# Refining a minibinder against an archaeal ACT domain-containing protein

The target is an ACT domain-containing protein from an unclassified archaeon, and the binder is a 71-residue miniprotein. All structures and binding outcomes here are computed, and none has been measured.

Target sequence: MNITGATYEVIAEYPYIEHYLSKRLVNYRALAREIRPGVATKIGREVNIQSIVTALRRLSYDKDSRKEPVDDILSKSEISLRYDLALITVELTRYIHGKILELHRNTGDEGYLLLQGLESLTIVVKDSHLSFLEKLFKDSILKKIENLAGVVVKSPEDIADTPGVITRLTSLLSAENINIVEMMSSYSETFLLVEEGDALACIEAIRREMKRARGIK

Starting design: DSSLMFEFIEAPEKNMFMTVGRVFDEKEGKYKFLLSVYYYNPDNNEILKIEKYEFDKYKDVKAKIKEVLSQ

Predicted starting complex, target first:
């Protein structure tokens, strides 16, 4: 085993260090001093600090361009915008499922998204359906938020089979300080509900990441 | 234990509709599919019966839907 391979194996024992290396937020000489005993043990001889620094610098470049399964999914994904959305949260009552049937009949397949929690139902609709929902759920309404946009990432495969898609998307938005009002994922689509004023920044962040993924070999 | 309902199937000739959603199973640490089958009174849309089925794979949900519709 060479010094580079041993360095990679020791770094793998530090779960957060690879992230900081990819962002170049690490003092390489300090880290090399910390891991040198482990590297020397794996090689069976003494190693100098500079050789470990060189390996860490190389790992930093390699991590930045390394292709992951999530990158493959994102490279094949499409992004779209749904505007003029509102969110209503309602109490779960014994009548809720009959009201879901009425909702479907009035809005069709294109008109709403449903997220059922333990004690409530969250409904995302076009603003044009809001008055109908208010009449349908009247006294059961717990929360209402208007002026929302939905950023939809559609993937060619069941995203449940590729860990990290949702984590990658939420991390991108967190890095841009974009508040996610609600997030929903079907088997092939991820819906990111944001304030209307954040929609373009959200799309741009995700498109930039999709372009990065498409450029990885 | 929240779930997204992403598919709705209506069979009005059977006074029935179905929903498909994703649920997280904490005991197994993974997402599953939930098929809910609703039978309703067509005069007032009151729900008379609910049957629930859980599956690991989407293809098994589609197979169950076909089975239910053929009854």
């Amino acid at each position: 085993m060479n010094i580079t391979g041993a360095t990679y194996e020791v770094i793998a024992e530090y779960p957060y260090i690879e992230h900081y290396l990819s962002k170049r937020l690490v003092n390489y000489r300090a880290l090399a001093r910390e891991i040198r005993p482990g590297v020397a043990t794996k090689i069976g001889r003494e190693v100098n600090i500079q050789s470990i620094v060189t390996a860490l610098r190389r790992l930093s470049y390699d991590k930045d361009s390394r292709k992951e399964p999530v990158d493959d999914i994102l490279s094949k994904s499409e992004i779209s915008l749904r505007y003029d959305l509102a969110l209503i949260t309602v109490e779960l009552t014994r009548y809720i499922h009959g009201k879901i049937l009425e909702l479907h009949r009035n809005t069709g397949d294109e008109g709403y998204l449903l997220l059922q929690g333990l004690e409530s139902l969250t409904i995302v609709v076009k603003d044009s359906h809001l008055s109908f929902l208010e009449k349908l759920f009247k006294d059961s309404i717990l929360k209402k938020i208007e002026n929302l946009a939905g950023v939809v990432v559609k993937s060619p495969e069941d995203i449940a089979d590729t860990p990290g898609v949702i984590t990658r998307l939420t991390s991108l938005l967190s890095a841009e300080n974009i508040n996610i009002v609600e997030m929903m994922s079907s088997y092939s689509e991820t819906f990111l509900l944001v304030e209307e004023g954040d929609a373009l920044a959200c799309i741009e962040a995700i498109r930039r990441e999709m372009k990065r993924a498409r450029g990885i070999k | 234990d929240s779930s997204l309902m992403f598919e709705f199937i209506e069979a009005p000739e059977k006074n029935m509709f179905m929903t498909v959603g994703r649920v997280f199973d904490e005991k197994e640490g993974k997402y599953k599919f939930l098929l809910s089958v609703y039978y309703y009174n067509p005069d007032n849309n009151e729900i008379l019966k609910i049957e629930k089925y859980e599956f690991d794979k989407y293809k098994d949900v589609k197979a169950k839907i076909k089975e239910v519709l053929s009854q």

The binder's first strand pairs with a target strand, with Ser3 and Met5 making backbone hydrogen bonds to the target's Gln116 and Leu114. Binder residues Phe8, Phe17, Tyr38 and Tyr40 lie against the target helix spanning His97 to Arg105, where the binder's Glu10 adds a salt bridge. Elsewhere, binder residues Leu4, Phe6, Phe33 and Tyr58 meet the target's stretch from Met184 to Tyr187.

Each candidate is built on and compared with the template, the best design so far. Swapped residues always belong to the binder.

## 1. Leucine in place of Phe8

Phe8, on the first strand, rests against the target's Leu101 and His104. Leucine versus the template: the predicted advantage goes to the template.

The candidate has no reliable modeled pose, so its contacts cannot be read. Leucine is also hydrophobic, which suggests that the ring's size or flat shape matters here.

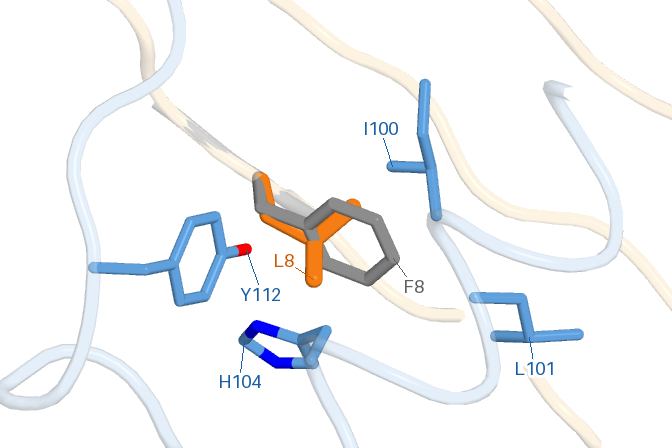
Leucine in place of Phe8, overlaid on the earlier pose, with the old side chain gray, the new one orange and target residues Ile100, Leu101, His104 and Tyr112 blue. These views use one predicted model apiece and draw its polar contacts as dashes; the discussion ignores those that don't recur across predictions.

## 2. Lysine in place of Asn15

Asn15 sits in a loop without lasting target contact. The swap leaves predicted binding about the same, and the template stays.

Lysine also finds no steady partner, so its charge probably has little to act on.

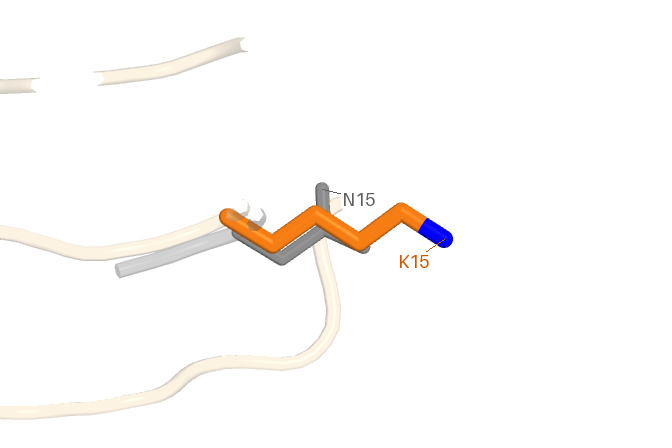
Lysine in place of Asn15, with no target residue near enough to draw.

## 3. Phenylalanine in place of Leu4, isoleucine in place of Met5

On the first strand, Leu4 touches the target's Met184, Ser185 and Ser186, while Met5 touches Ile100 and Leu114. These swaps render the binder more potent in the prediction, and the candidate becomes the template.

Phe4 keeps leucine's partners and adds the target's Leu113, Leu114 and Phe191. Ile5 retains its packing and backbone bond with Leu114 but gives up Ile100, which the binder's Phe8 now reaches. The ring may fill a hydrophobic patch more fully, and isoleucine suits strands, but neither swap is tested alone.

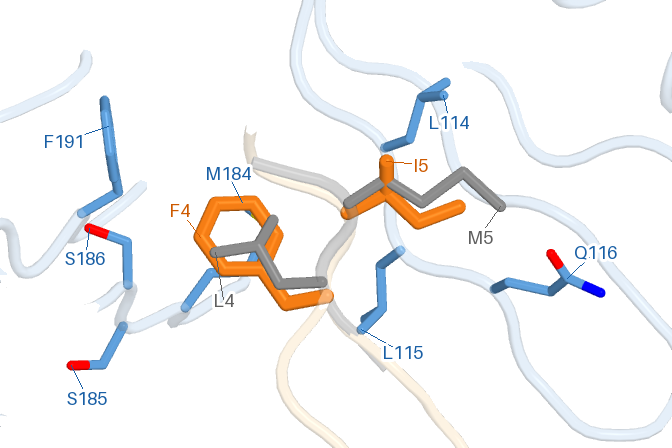
Phenylalanine in place of Leu4 and isoleucine in place of Met5, with target residues Leu114 to Gln116, Met184 to Ser186, and Phe191.

## 4. Asparagine in place of Tyr38

Tyr38, on the third strand, lies against the target's His97 and hydrogen-bonds to it. The modeled complex suggests that asparagine makes little difference to binding, so the template stands.

Asn38 only grazes His97, while the binder's Ile50 moves into contact with it. Either the tyrosine contributes little or other contacts compensate.

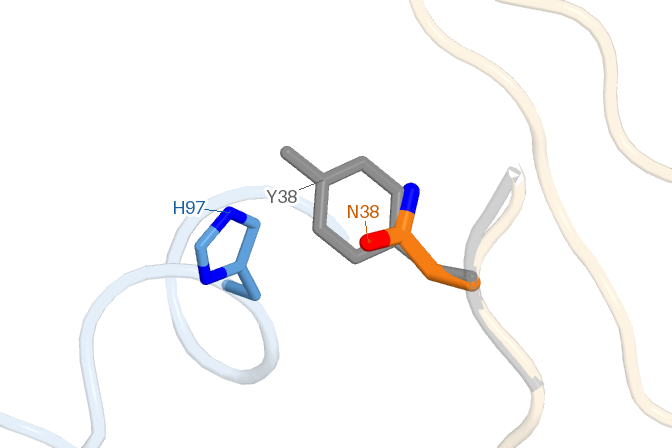
Asparagine in place of Tyr38, beside the target's His97.

## 5. Tyrosine in place of Phe6, isoleucine in place of Phe33

Phe6 touches the target's Ser186 and Tyr187, and Phe33, on the third strand, also meets Tyr187. In predicted binding, the template comes out ahead of this pair.

Tyr6 keeps only Ser186, and Ile33 has no steady contact. Lost packing around Tyr187 is a plausible cause, though the blame cannot be divided.

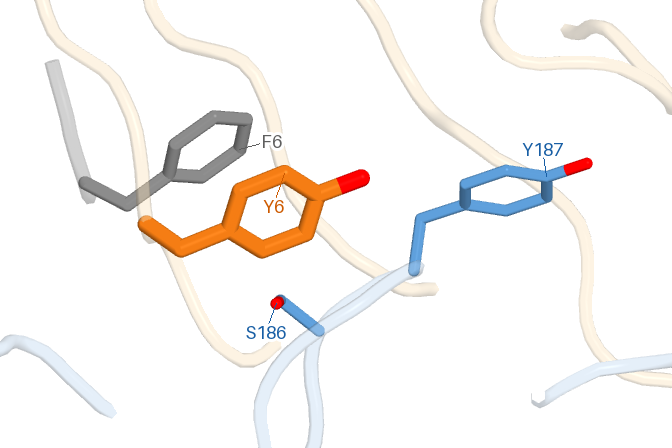
Tyrosine in place of Phe6, with the target's Ser186 and Tyr187.

## 6. Valine in place of Ser3

Ser3 makes a backbone hydrogen bond with the target's Gln116. Valine here is predicted to help binding, and it is carried forward.

The same bond remains and no new contact explains the gain. Valine favors strand conformations, so it may steady the segment that pairs with the target.

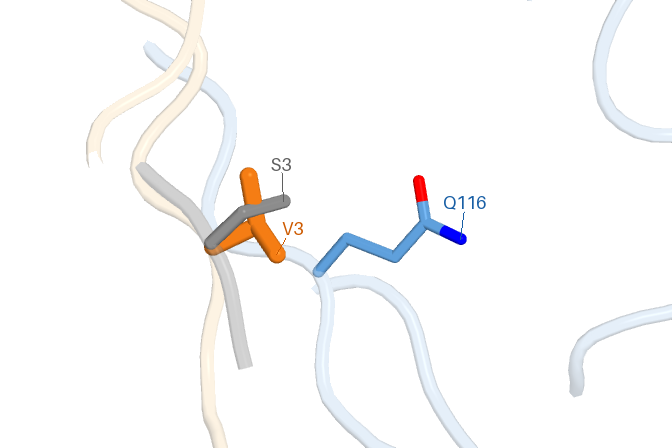
Valine in place of Ser3, beside the target's Gln116.

## 7. Glutamate in place of Arg22, phenylalanine in place of Tyr58

Arg22, on the second strand, touches the target's Ala160 and hydrogen-bonds to Ser185 and the Ser186 backbone. Tyr58, in the binder's helix, leans on Tyr187. The swaps render the binder far less potent in the prediction and are dropped.

Glu22 shifts to Ser186 and Tyr187, bonding to the latter's backbone, while Phe58 still meets Tyr187. A negative charge may sit badly near the target's Asp158, a salt-bridge partner of Arg22 in the starting design, although the missing hydroxyl at 58 could also matter.

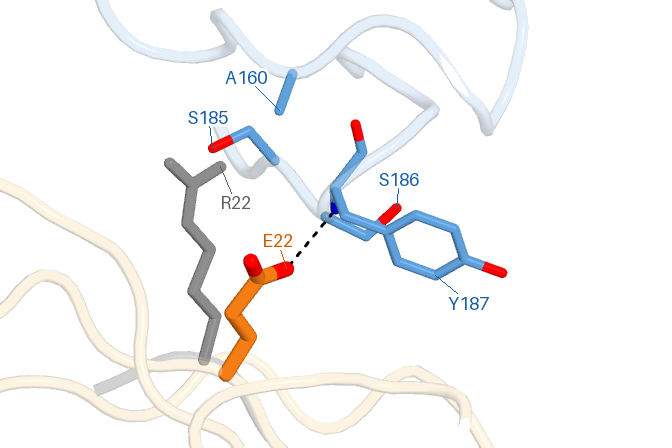
Glutamate in place of Arg22, with the target's Ala160, Ser185, Ser186 and Tyr187.

## 8. Tyrosine in place of Phe33

Phe33 now contacts the target's Ala160 and Tyr187. The modeled complex suggests that tyrosine tightens binding, making this the new template.

Tyr33 keeps Tyr187 but loses Ala160, and the binder's Arg22 loses its bond to the Ser186 backbone. These contacts do not account for the improvement.

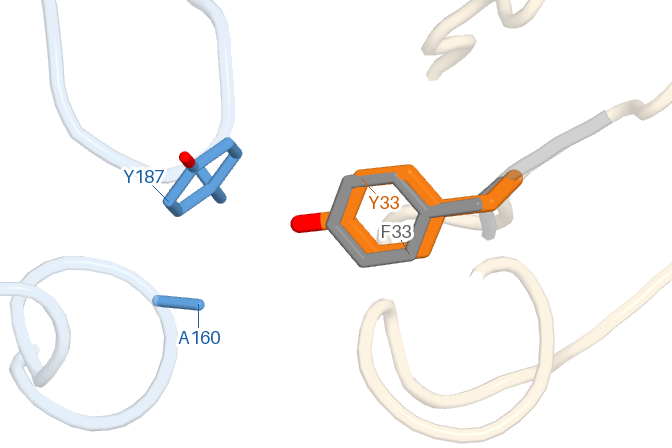
Tyrosine in place of Phe33, with the target's Ala160 and Tyr187.

## 9. Threonine in place of Phe8, asparagine in place of Arg22

Phe8 covers the target's Ile100, Leu101 and His104, while Arg22 bonds to Ser185 and touches Ser186. Candidate versus template: a large predicted advantage to the template.

No dependable pose emerges. As with leucine at position 8, removing the ring may deprive the helix contact of its anchor, but the swap at 22 could contribute.

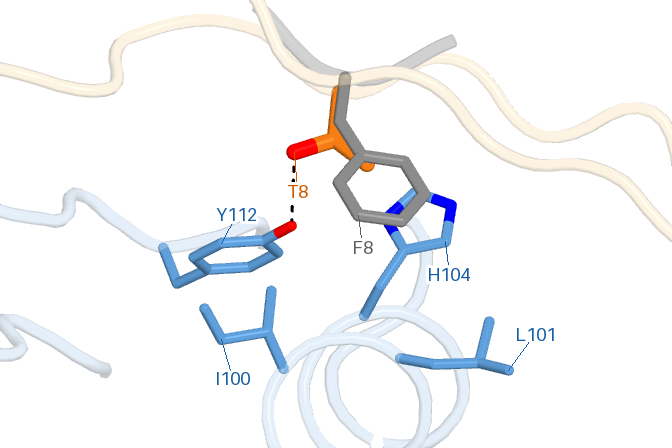
Threonine in place of Phe8, with the target's Ile100, Leu101, His104 and Tyr112.

## 10. Phenylalanine in place of Tyr31, glutamine in place of Tyr58

Tyr31, on the third strand, just brushes the target's Ile166, and Tyr58 rests on Tyr187. Together the swaps hurt predicted binding and are set aside.

Phe31 settles against Ile166, and Gln58 still reaches Tyr187. However, the binder's Arg22 trades its Ser185 bonds for one to the Ser186 backbone, and Phe4 loses the target's Phe191. Glutamine may be a poorer partner for the Tyr187 ring, though its effect is not isolated.

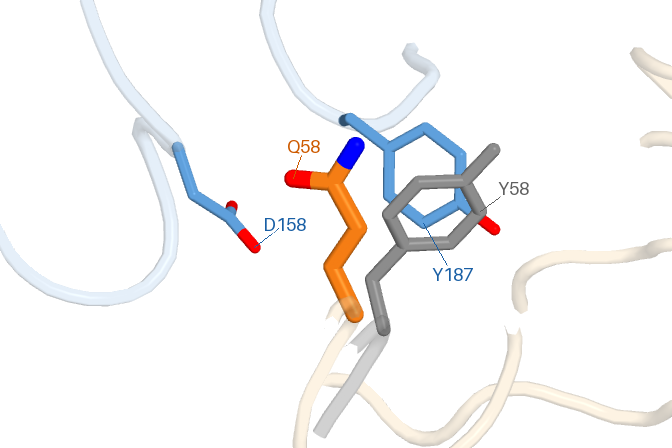
Glutamine in place of Tyr58, with the target's Asp158 and Tyr187.

## 11. Glutamine in place of Phe6

Phe6 lies against the target's Ser186 and Tyr187. Glutamine makes the binder much less potent in the prediction, so phenylalanine stays.

Gln6 retains only Ser186, as tyrosine did at this position. This lone swap suggests that phenylalanine's fit against Tyr187 is central to the interface.

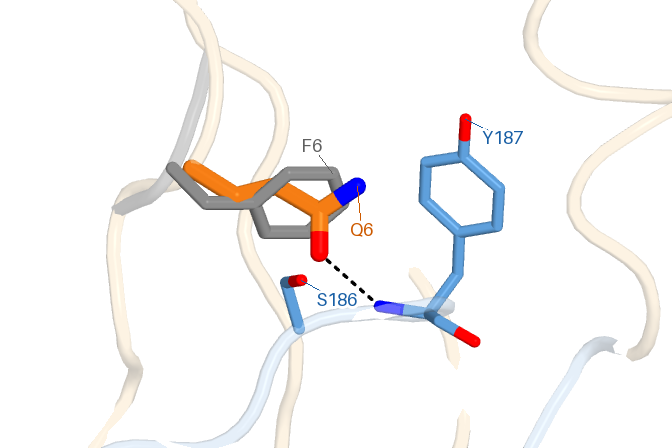
Glutamine in place of Phe6, with the target's Ser186 and Tyr187.

## 12. Asparagine in place of Arg22, glutamine in place of Tyr31

Arg22 bonds to both the side chain and backbone of the target's Ser185 and touches Ser186. Tyr31 skims Ile166. The modeled complex suggests that these swaps loosen binding, and neither is kept.

Asn22 holds only the Ser185 backbone bond, and Gln31 has no steady partner. Arginine's reach may be what is missed. Because Asn22 permits a pose here, position 8 becomes the likelier cause of candidate 9's uncertain pose.

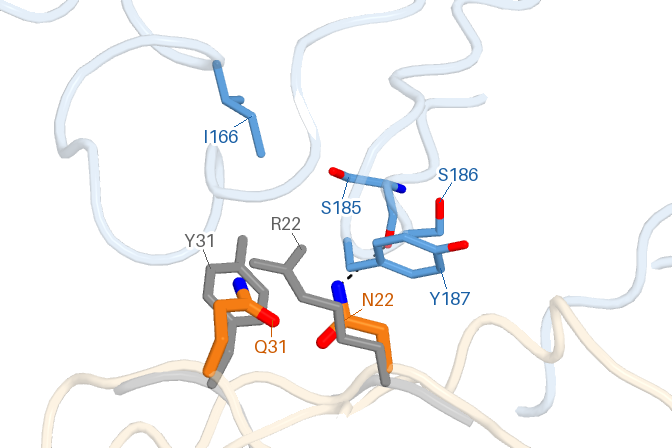
Asparagine in place of Arg22 and glutamine in place of Tyr31, with the target's Ile166, Ser185, Ser186 and Tyr187.

## 13. Glutamate in place of Ile5, isoleucine in place of Phe6

Ile5 packs against the target's Leu114 and bonds to its backbone, while Phe6 meets Ser186 and Tyr187. The predicted comparison favors the template by a wide margin.

Glu5 preserves the Leu114 contacts, but Ile6 misses Tyr187, like the other replacements at 6. Hydrophobicity alone seems insufficient there, though a charge beside Leu114 may also be costly.

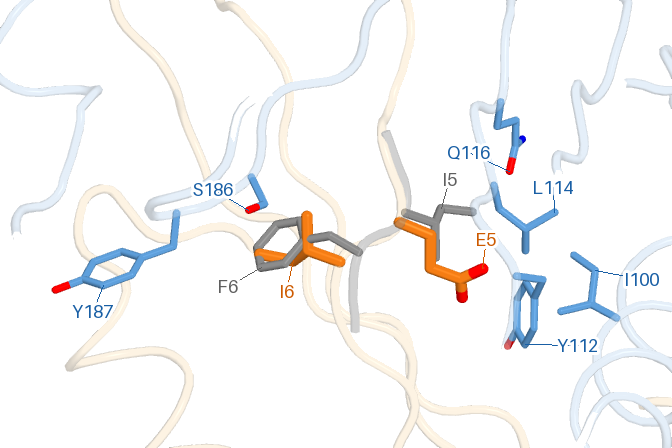
Glutamate in place of Ile5 and isoleucine in place of Phe6, with the target's Ile100, Tyr112, Leu114, Gln116, Ser186 and Tyr187.

## 14. Serine in place of Asp1, phenylalanine in place of Tyr38

Asp1, at the chain's tip, lightly touches the target's Gln116 and Leu118. Tyr38 packs and hydrogen-bonds with His97. The pair helps predicted binding, and both swaps enter the template.

Ser1 has no steady contact, and Phe38 stays against His97 without the hydrogen bond, which appears dispensable, as candidate 4 suggested. The binder's Tyr33 gains a hydrogen bond to the target's Asp158. That may help, but neither swap can be credited alone.

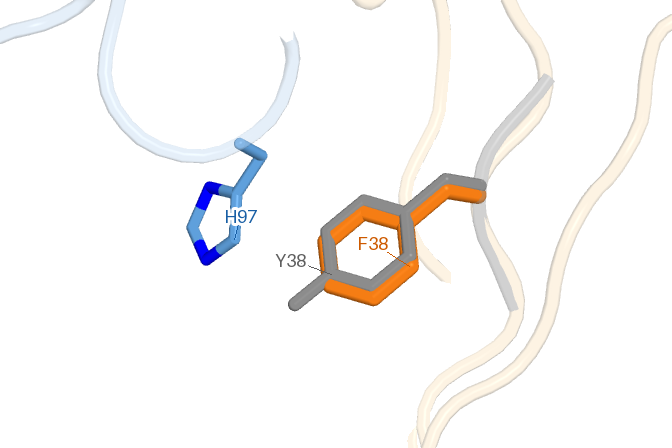
Phenylalanine in place of Tyr38, beside the target's His97.

## 15. Asparagine in place of Ser2

Ser2, just before the first strand, touches the target's Leu115. Asparagine renders the binder neither more nor less potent in the prediction, and serine stays.

Asn2 makes the same contact, so either small polar residue seems adequate.

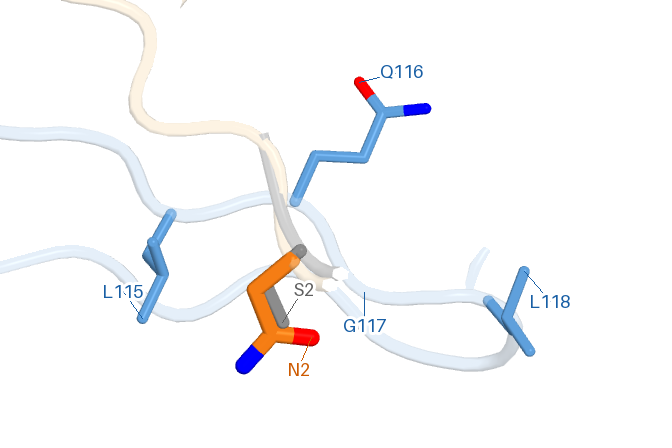
Asparagine in place of Ser2, with the target's Leu115, Gln116, Gly117 and Leu118.

## What this target wants from a binder

The best design is candidate 14, which carries Ser1, Val3, Phe4, Ile5, Tyr33 and Phe38. Its interface is modeled with confidence, and it is predicted to bind far better than the starting design.

Final design: SSVFIFEFIEAPEKNMFMTVGRVFDEKEGKYKYLLSVFYYNPDNNEILKIEKYEFDKYKDVKAKIKEVLSQ

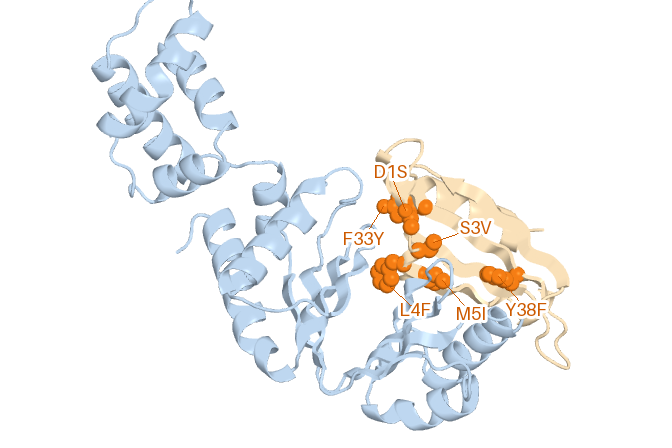
The final complex, with the target pale blue, the binder pale orange and side chains that differ from the start as orange spheres.

The predictions favor a hydrophobic first strand paired with the target's Leu114 and Gln116, with strand-forming Val3 and, as a pair, Phe4 and Ile5. The clearest needs are phenylalanine at binder position 6, against the target's Tyr187, and at position 8, against Ile100, Leu101 and His104.

Around the target's Asp158 and Ser185 to Tyr187, they favor tyrosine at binder position 33. Long, positive Arg22 and aromatic Tyr58 also look worth keeping, although each is changed only alongside another swap. Binder residues Glu10 and Tyr40 engage the target's Arg105 in both the starting and final designs but go untested.

Binder positions 2, 15 and 38 tolerate the swaps tried. The predictions argue against smaller or more polar side chains at 6 and 8 and, less conclusively, against negative charge at 5 or 22.